User: What is the target?

Reply: It is a UspA domain-containing protein from the Bacteria candidate phyla. The site combines an exposed strand, a neighboring helix and nearby loops, with hydrophobic side chains flanked by arginines.

User: Here is the target sequence: MKPERILVPLDGSLLAEGAIQTAAGLARGSGGTLVLLRAAEAHTLPGADPTDAQVAVVREAEEYLTAVAARLGEEGVKGVETSVWYGPPATAIIEAARLQKGDLIVMTTHGRSGLGRLILGSVAESVLRGTTTPILLLRAPGAPLEAPKGAGQARPSREVGGV

The starting design, a 91-residue minibinder, is: MKKKEKYIEADLIYKDKDDEPHEIGFLQRIRLVKGIKKWKKFIKDVAELILNGIENFKIDKDELKKAIKKLEKELDKAEEEFEEEEEEEEE

Predicted starting complex, target first:
Amino acid sequence: MKPERILVPLDGSLLAEGAIQTAAGLARGSGGTLVLLRAAEAHTLPGADPTDAQVAVVREAEEYLTAVAARLGEEGVKGVETSVWYGPPATAIIEAARLQKGDLIVMTTHGRSGLGRLILGSVAESVLRGTTTPILLLRAPGAPLEAPKGAGQARPSREVGGV
Amino acid sequence: MKKKEKYIEADLIYKDKDDEPHEIGFLQRIRLVKGIKKWKKFIKDVAELILNGIENFKIDKDELKKAIKKLEKELDKAEEEFEEEEEEEEE
Repeated sequence: MKPERILVPLDGSLLAEGAIQTAAGLARGSGGTLVLLRAAEAHTLPGADPTDAQVAVVREAEEYLTAVAARLGEEGVKGVETSVWYGPPATAIIEAARLQKGDLIVMTTHGRSGLGRLILGSVAESVLRGTTTPILLLRAPGAPLEAPKGAGQARPSREVGGV
Repeated sequence: MKKKEKYIEADLIYKDKDDEPHEIGFLQRIRLVKGIKKWKKFIKDVAELILNGIENFKIDKDELKKAIKKLEKELDKAEEEFEEEEEEEEE
């Protein structure tokens, strides 16, 4: 049995986009659909009209996903869909897996365990608790282990934590 | 199936021939219901897709095959635990 609908949660960051090429390769090999997913949340001040903020963030998420899908189409990736959800990222991923029949979730993570296990971030941990859909976690290779600015030299350090 | 939800965590963690780490994890929550054999097959099929080449990785196929077998053993062990717990409840 091969994955038919592969969810790729994106947040506009280069880290999250690191999952796209792996997920596209899996979709190509399986003949499945790649579903690009973004959660959008508006944070408005008290007294502001929250409806206008919601429309703006949803529109921005749609434009972002449309642009990513267009680039994938130009690269020859077929079967790309986009999906925007209003709300917290973990909720959006859980609901998309259920309602849009996602059968594999592909995400990236920063950290590595001292025991060789991938370290869960809070979003991935919440998704794992809320769905039975499998999660493929990818470590971003070559990611810096320390802050890129303000240090004269790279100082390797042991890191404990997740995405 | 109350009290019988279990999490299966299966990892593909290996280093290639150039000693560069490749960390790929399968994480899923499995209930004690029909279908655990379907999930085992699904995970194996995804691992085989990875074996056939994610373009950006230099993969040692023997190390990846070892990791796949380890995942299969972990899933087999979990299946046995589910079956044993079902038998105890029936008594």

How do they fit together?

Reply: The binder's second strand pairs with the target's strand from Ile135 to Arg139, while its first helix covers target Pro3, Leu26 and Leu104. All structures and binding outcomes here are predictions from modeling, not measurements. Each trial makes replacements in the binder and is compared with the parent, the best design so far.

User: The first trial is F26Y/R31K/L49F. Strand residue Phe26 rests on target Leu136, loop residue Arg31 grazes target Thr132, and helix residue Leu49 meets target Pro3, Leu26, Gly29 and Ser30. Could this weaken the interaction?

Reply: Yes, it is predicted to, so the parent stays. No reliable pose emerges. A ring at 49 may crowd the target's helix, but no replacement is tested alone.

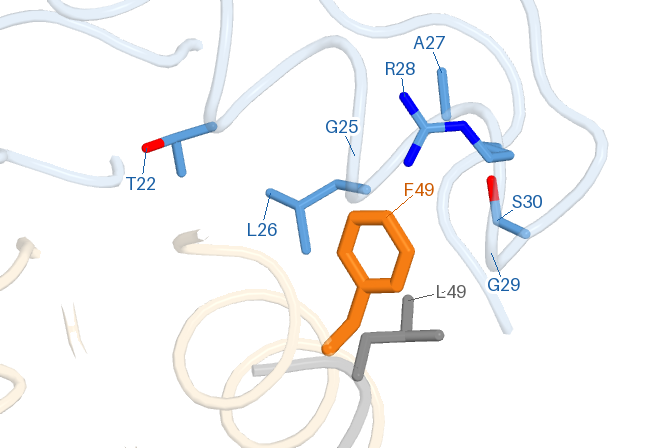
L49F overlaid on the parent's pose near target Leu26, Gly29 and Ser30, with the old side chain gray, the new one orange and target residues blue. Throughout, dashed lines are the polar contacts of just the one model drawn; the description keeps to bonds found in a majority of the models.

User: Next is Y7L/F26Y/R29Q, all on strands. Tyr7 touches target Leu128, Phe26 target Leu136, and Arg29 hydrogen-bonds to target Arg129's backbone. True or false: this binds less well than the parent.

Reply: True, by prediction, and it is dropped. Its placement is uncertain too. Both trials add a hydroxyl at 26, which may suit a leucine neighbor poorly, though the other replacements could be responsible.

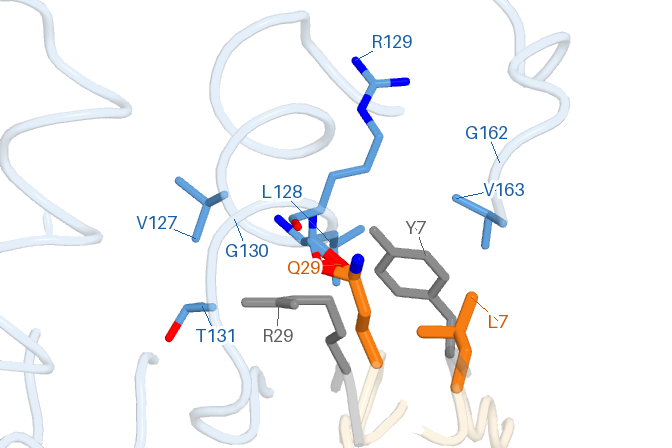
R29Q and Y7L near target Leu128 and Arg129.

User: Ile24, on the pairing strand, lies against target Leu136 and Leu138. After I24M, does binding go down?

Reply: No, predicted binding goes up, and this becomes the parent. Met24 keeps both contacts, and binder Ile54 now reaches target Gly25. The flexible, unbranched methionine may settle better between the leucines.

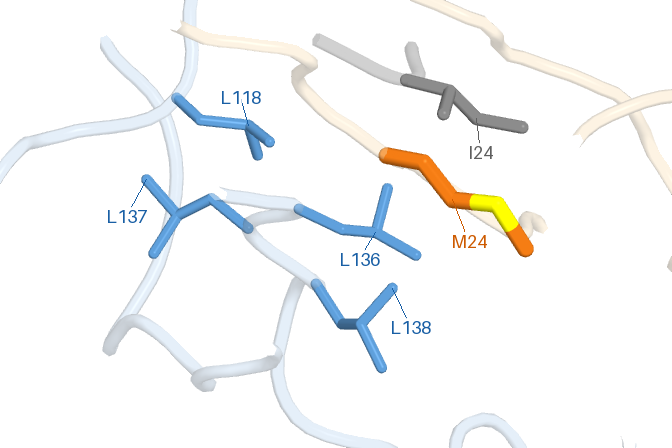
I24M beside target Leu136 and Leu138.

User: On that strand, Phe26 touches target Leu136, Leu27 meets target Leu120, Leu128 and Leu137 and pairs with Ile135, and Gln28 hydrogen-bonds to target Thr132's backbone. Does F26H/L27Y/Q28F weaken the interaction?

Reply: Yes, the modeled interaction weakens, so the parent stands. The binder shifts: His26 moves to target Leu138, Tyr27 keeps only Leu137, and Phe28 meets Leu104, Ile135 and Leu136. Backbone bonds to target Ile135 and Arg139 disappear, suggesting that new packing cannot repay disrupted strand pairing.

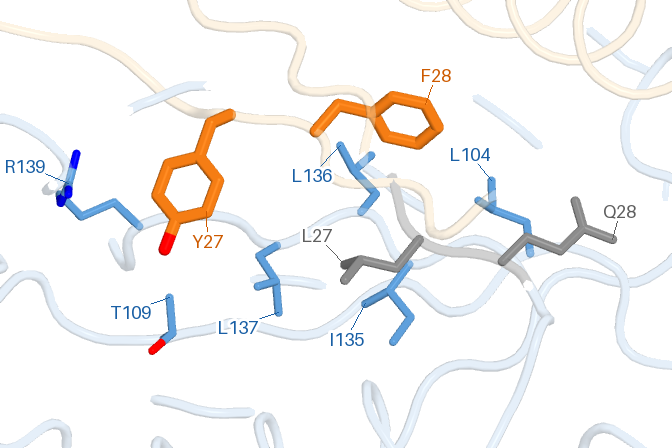
L27Y and Q28F near target Leu104, Ile135 and Leu137, with the parent overlaid on the new pose.

User: Glu9, on the first strand, forms a salt bridge with target Arg117. Phe26 touches target Leu136, and helix residue Phe42 covers target Met1, Pro3, Leu104 and Pro134. Does E9P/F26M/F42M leave affinity intact?

Reply: No, predicted affinity drops sharply, and the variant is discarded. It has no dependable pose. Proline removes a charge and may distort the strand, while losing both rings probably thins the hydrophobic packing.

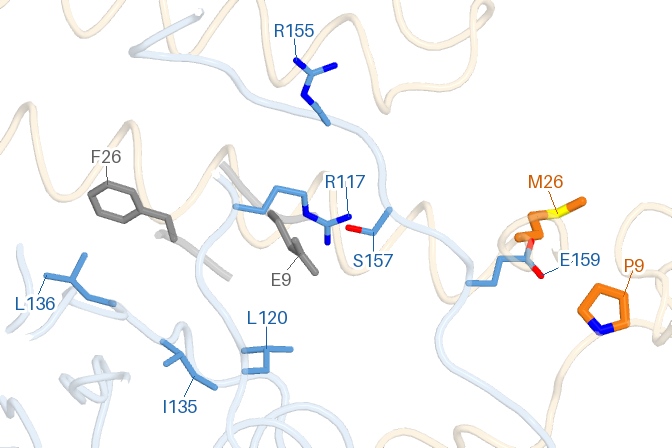
F26M and E9P overlaid on the parent's pose near target Leu136 and Arg117.

User: Loop residue Glu5 has no lasting target contact, Phe26 touches target Leu136, and Leu75, in the second helix, touches target Ala154. Any binding benefit from E5Q/F26V/L75H?

Reply: None; it is a predicted liability and is set aside. The model cannot place it with confidence. Valine may be too short at 26, but the cause is unresolved.

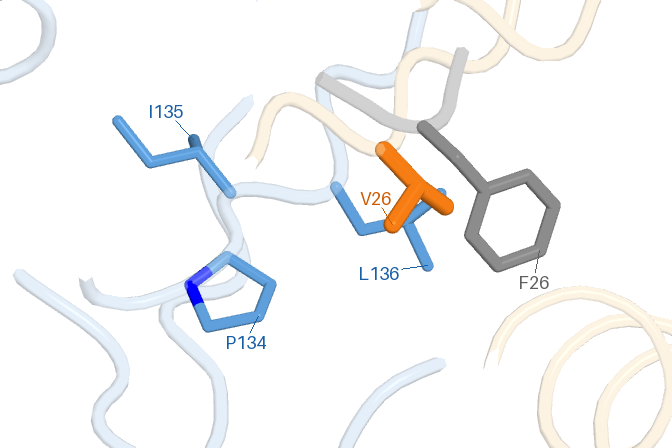
F26V near target Pro134, Ile135 and Leu136.

User: Pro21, on the pairing strand, brushes target Arg139 and Leu145, and Arg29 bonds to target Arg129's backbone. Lys70, in the second helix, skims target Ala151 and Gly152. Could P21E/R29P/K70D weaken the interaction?

Reply: Unlikely; it is predicted to strengthen it greatly, making this the parent. The pose shifts and Pro29 settles on target Leu128, while Glu21 only grazes Arg139 and Asp70 makes no stable contact. Binder Arg31 takes over the bond to target Arg129, which Leu32 also touches, and binder Ile50 reaches target Leu26. Proline may shape the strand's end, and less positive charge may suit the target's arginines, but the credit is shared.

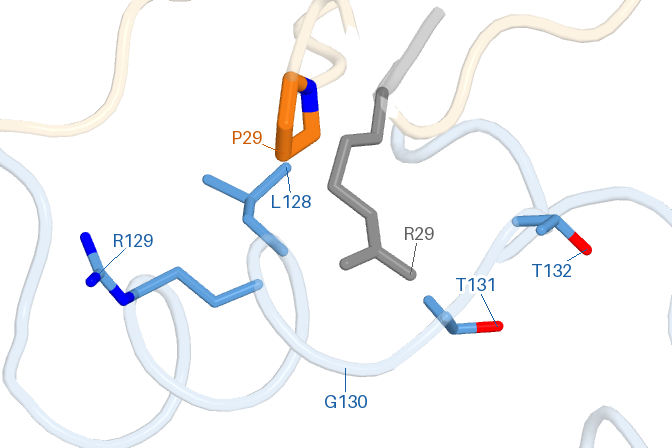
R29P near target Leu128 and Arg129.

User: Loop residue Lys3 has no consistent target contact. True or false: with K3R, the binder holds less well.

Reply: False; it is expected to bind about as well, and the parent is kept. Arg3 finds no steady partner either, so exchanging positive side chains probably matters little here.

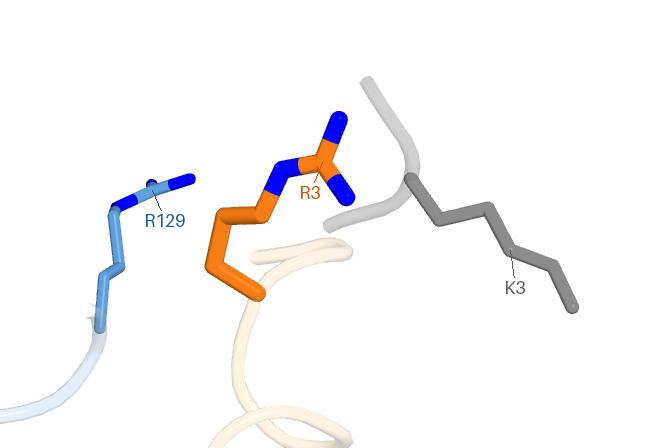
K3R near target Arg129, with the parent overlaid on the new pose.

User: Met24 touches target Leu136 and Leu138, Gly25 pairs with target Leu137's backbone, and Phe26 touches target Leu136. After M24W/G25W/F26M, does binding go down?

Reply: Yes, predicted binding falls steeply, so nothing carries forward. The pose moves and Trp24 loses target Leu138. Trp25 keeps its backbone bond and spreads over target Thr109, Gly111, Arg112, Leu118 and Arg139, while Met26 adds Leu104 and Pro134. These extra contacts do not explain the loss; adjacent tryptophans may strain the fit.

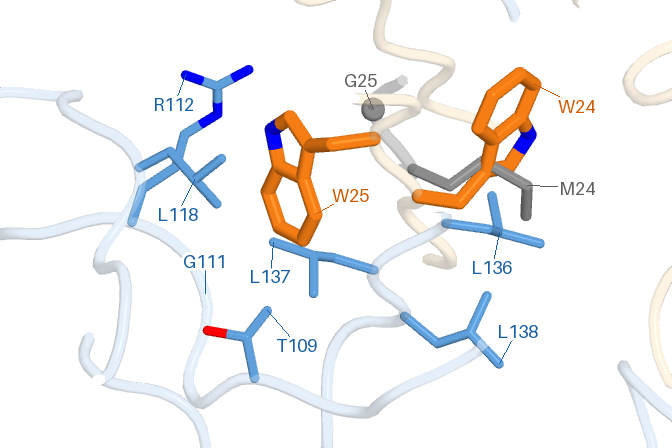
G25W and M24W near target Arg112, Leu118 and Leu136.

User: Glu5 now forms a salt bridge with target Arg129. In the first helix, Val46 touches target Pro3, Leu26 and Leu104, and Ile50 touches target Thr22 and Leu26. Does E5D/V46M/I50V weaken the interaction?

Reply: Yes, it weakens in the model, and the parent remains. Asp5 touches Arg129 without the salt bridge, perhaps because it is shorter. Met46 and Val50 keep the same neighbors, but the binder shifts and its Phe42 loses target Leu104.

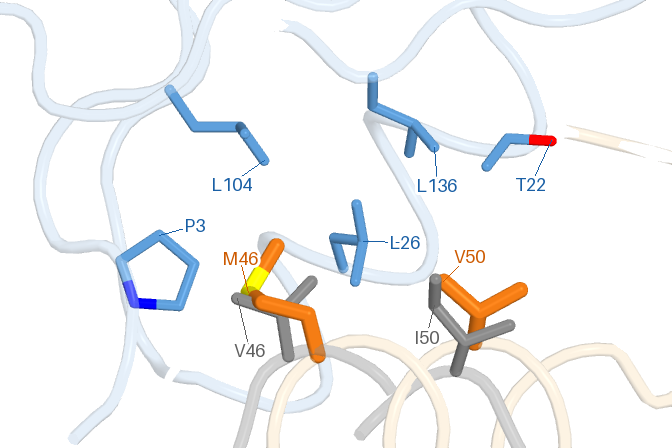
V46M and I50V near target Pro3, Thr22, Leu26 and Leu104.

User: Loop residue Lys34 grazes target Thr132, helix residue Lys41 grazes target Met1, and Leu49 sits against target Pro3, Leu26, Gly29 and Ser30. Does K34L/K41I/L49G leave affinity intact?

Reply: No, computed affinity is much lower, and it is rejected. No convincing pose forms. Glycine at 49 is the likeliest cause, since it removes a well-packed side chain and tends to destabilize helices.

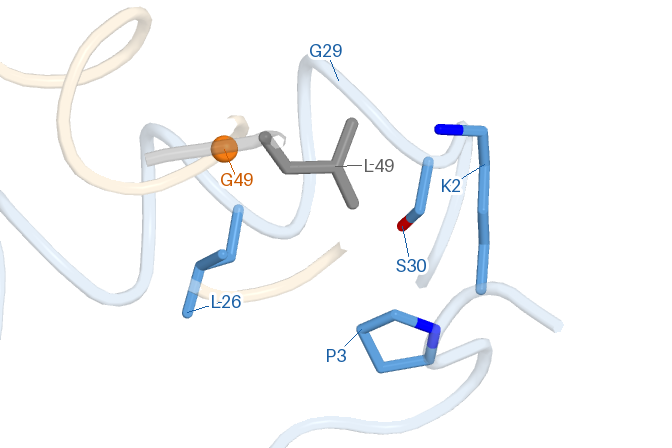
L49G near target Pro3, Leu26, Gly29 and Ser30.

User: Ile50 contacts target Thr22 and Leu26. Any binding benefit from I50M alone?

Reply: No predicted benefit or harm, so the parent stays. Met50 only brushes Leu26, but binder Phe57 reaches Thr22, which may compensate.

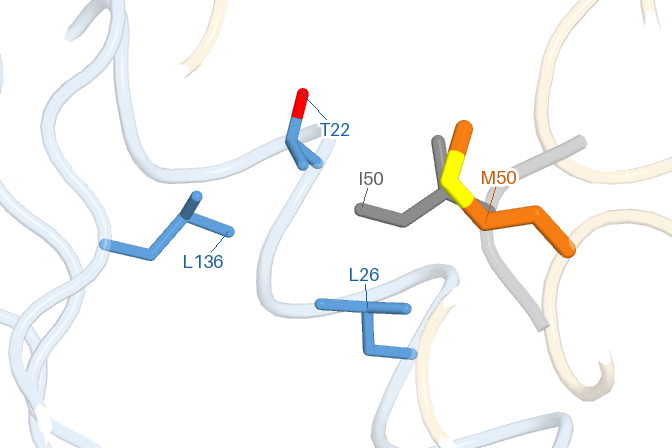
I50M near target Thr22 and Leu26.

User: Strand residue Glu23 forms a salt bridge with target Arg139, Met24 touches target Leu136 and Leu138, and loop residue Ile54 now has no stable contact. Could E23Q/M24I/I54A weaken the interaction?

Reply: Yes, weakening is predicted, and it is not kept. In a shifted pose, Gln23 hydrogen-bonds to target Gly116 and Arg139, Ile24 keeps both leucines, and Ala54 stays out of contact. Losing the charge pair and undoing the earlier gain at 24 may both contribute.

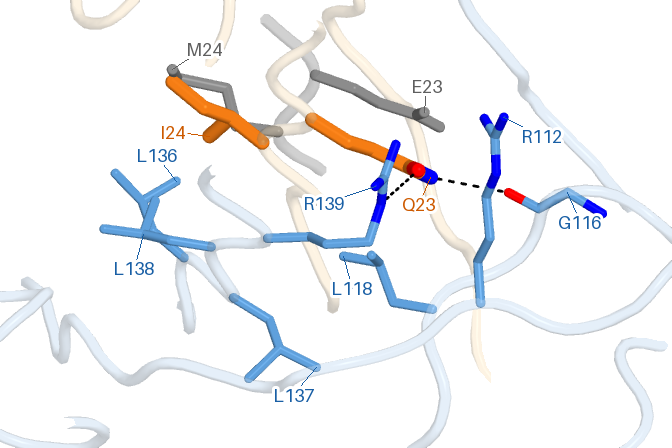
E23Q and M24I near target Gly116, Leu136, Leu138 and Arg139.

User: Loop residue Glu55 has no regular target partner. True or false: with E55S, the binder holds less well.

Reply: False; predicted binding is about level, and the parent is retained. Ser55 also stays clear of the target, which probably explains the tolerance.

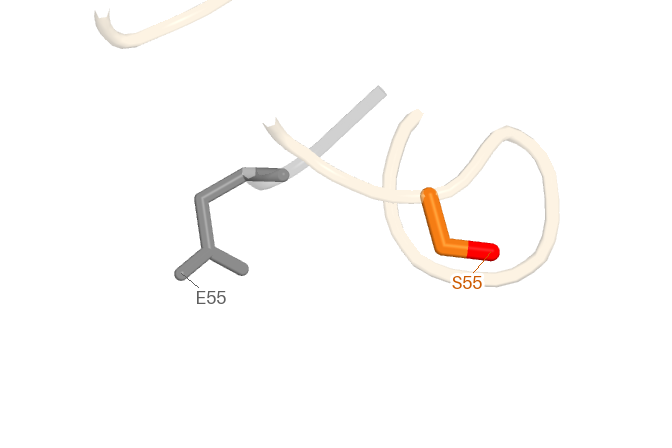
E55S with the parent overlaid on the new pose and no target residue close enough to draw.

User: Ile13, on the first strand, and Glu74, in the second helix, lack steady target contacts. Gly25 pairs with target Leu137's backbone. After I13T/G25T/E74S, does binding go down?

Reply: No, predicted binding goes up, and these replacements are kept. Thr25 retains the pairing, touches target Leu118 and hydrogen-bonds to target Arg112, which also gains salt bridges from binder Glu9 and Asp11. Binder Met24 loses target Leu136. Thr13 and Ser74 remain out of contact, so the compact, strand-favoring Thr25 is the likeliest contributor, though it is not isolated.

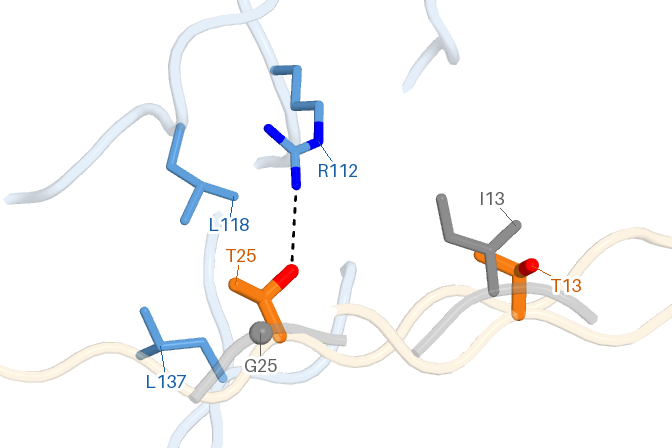
G25T and I13T, with target Arg112, Leu118 and Leu137.

User: Which design is best overall?

Reply: That last one, predicted to bind far better than the start, with a confidently modeled interface. It carries I13T/P21E/I24M/G25T/R29P/K70D/E74S, and its sequence is: MKKKEKYIEADLTYKDKDDEEHEMTFLQPIRLVKGIKKWKKFIKDVAELILNGIENFKIDKDELKKAIKDLEKSLDKAEEEFEEEEEEEEE

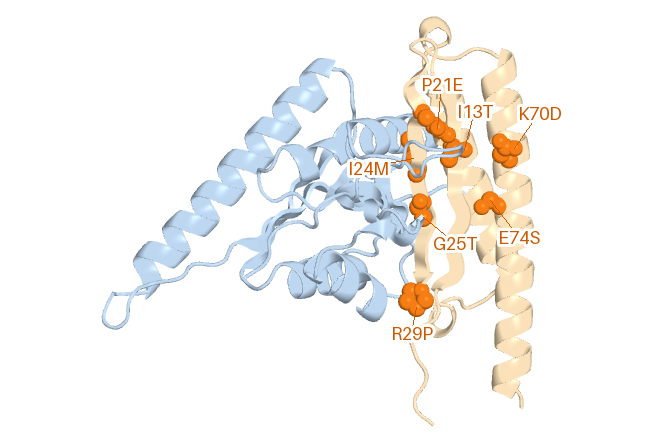
The final complex, with the target pale blue, the binder pale orange and side chains that differ from the start as orange spheres.

User: What does this target want from a binder?

Reply: The predictions favor backbone pairing from binder positions 23, 25 and 27 to target Arg139, Leu137 and Ile135. Along that strand they favor flexible methionine at 24, small polar threonine at 25, and Phe26, Leu27 and Pro29 against the target's leucines. Every variant replacing Phe26 fares worse, though each carries other replacements.

On the binder's helix, they favor hydrophobic Phe42, Val46 and Leu49 over the patch formed by target Pro3, Leu26 and Leu104, with isoleucine or methionine at 50. Acidic side chains suit the rim: binder Glu9, Asp11 and Glu23 around target Arg112, and Glu5 at target Arg129.

The predictions argue against crowding the pairing strand with new rings, putting glycine or phenylalanine at 49, and giving up salt bridges, although these lessons come from combined replacements. The swaps at loop positions 3 and 55 make little predicted difference.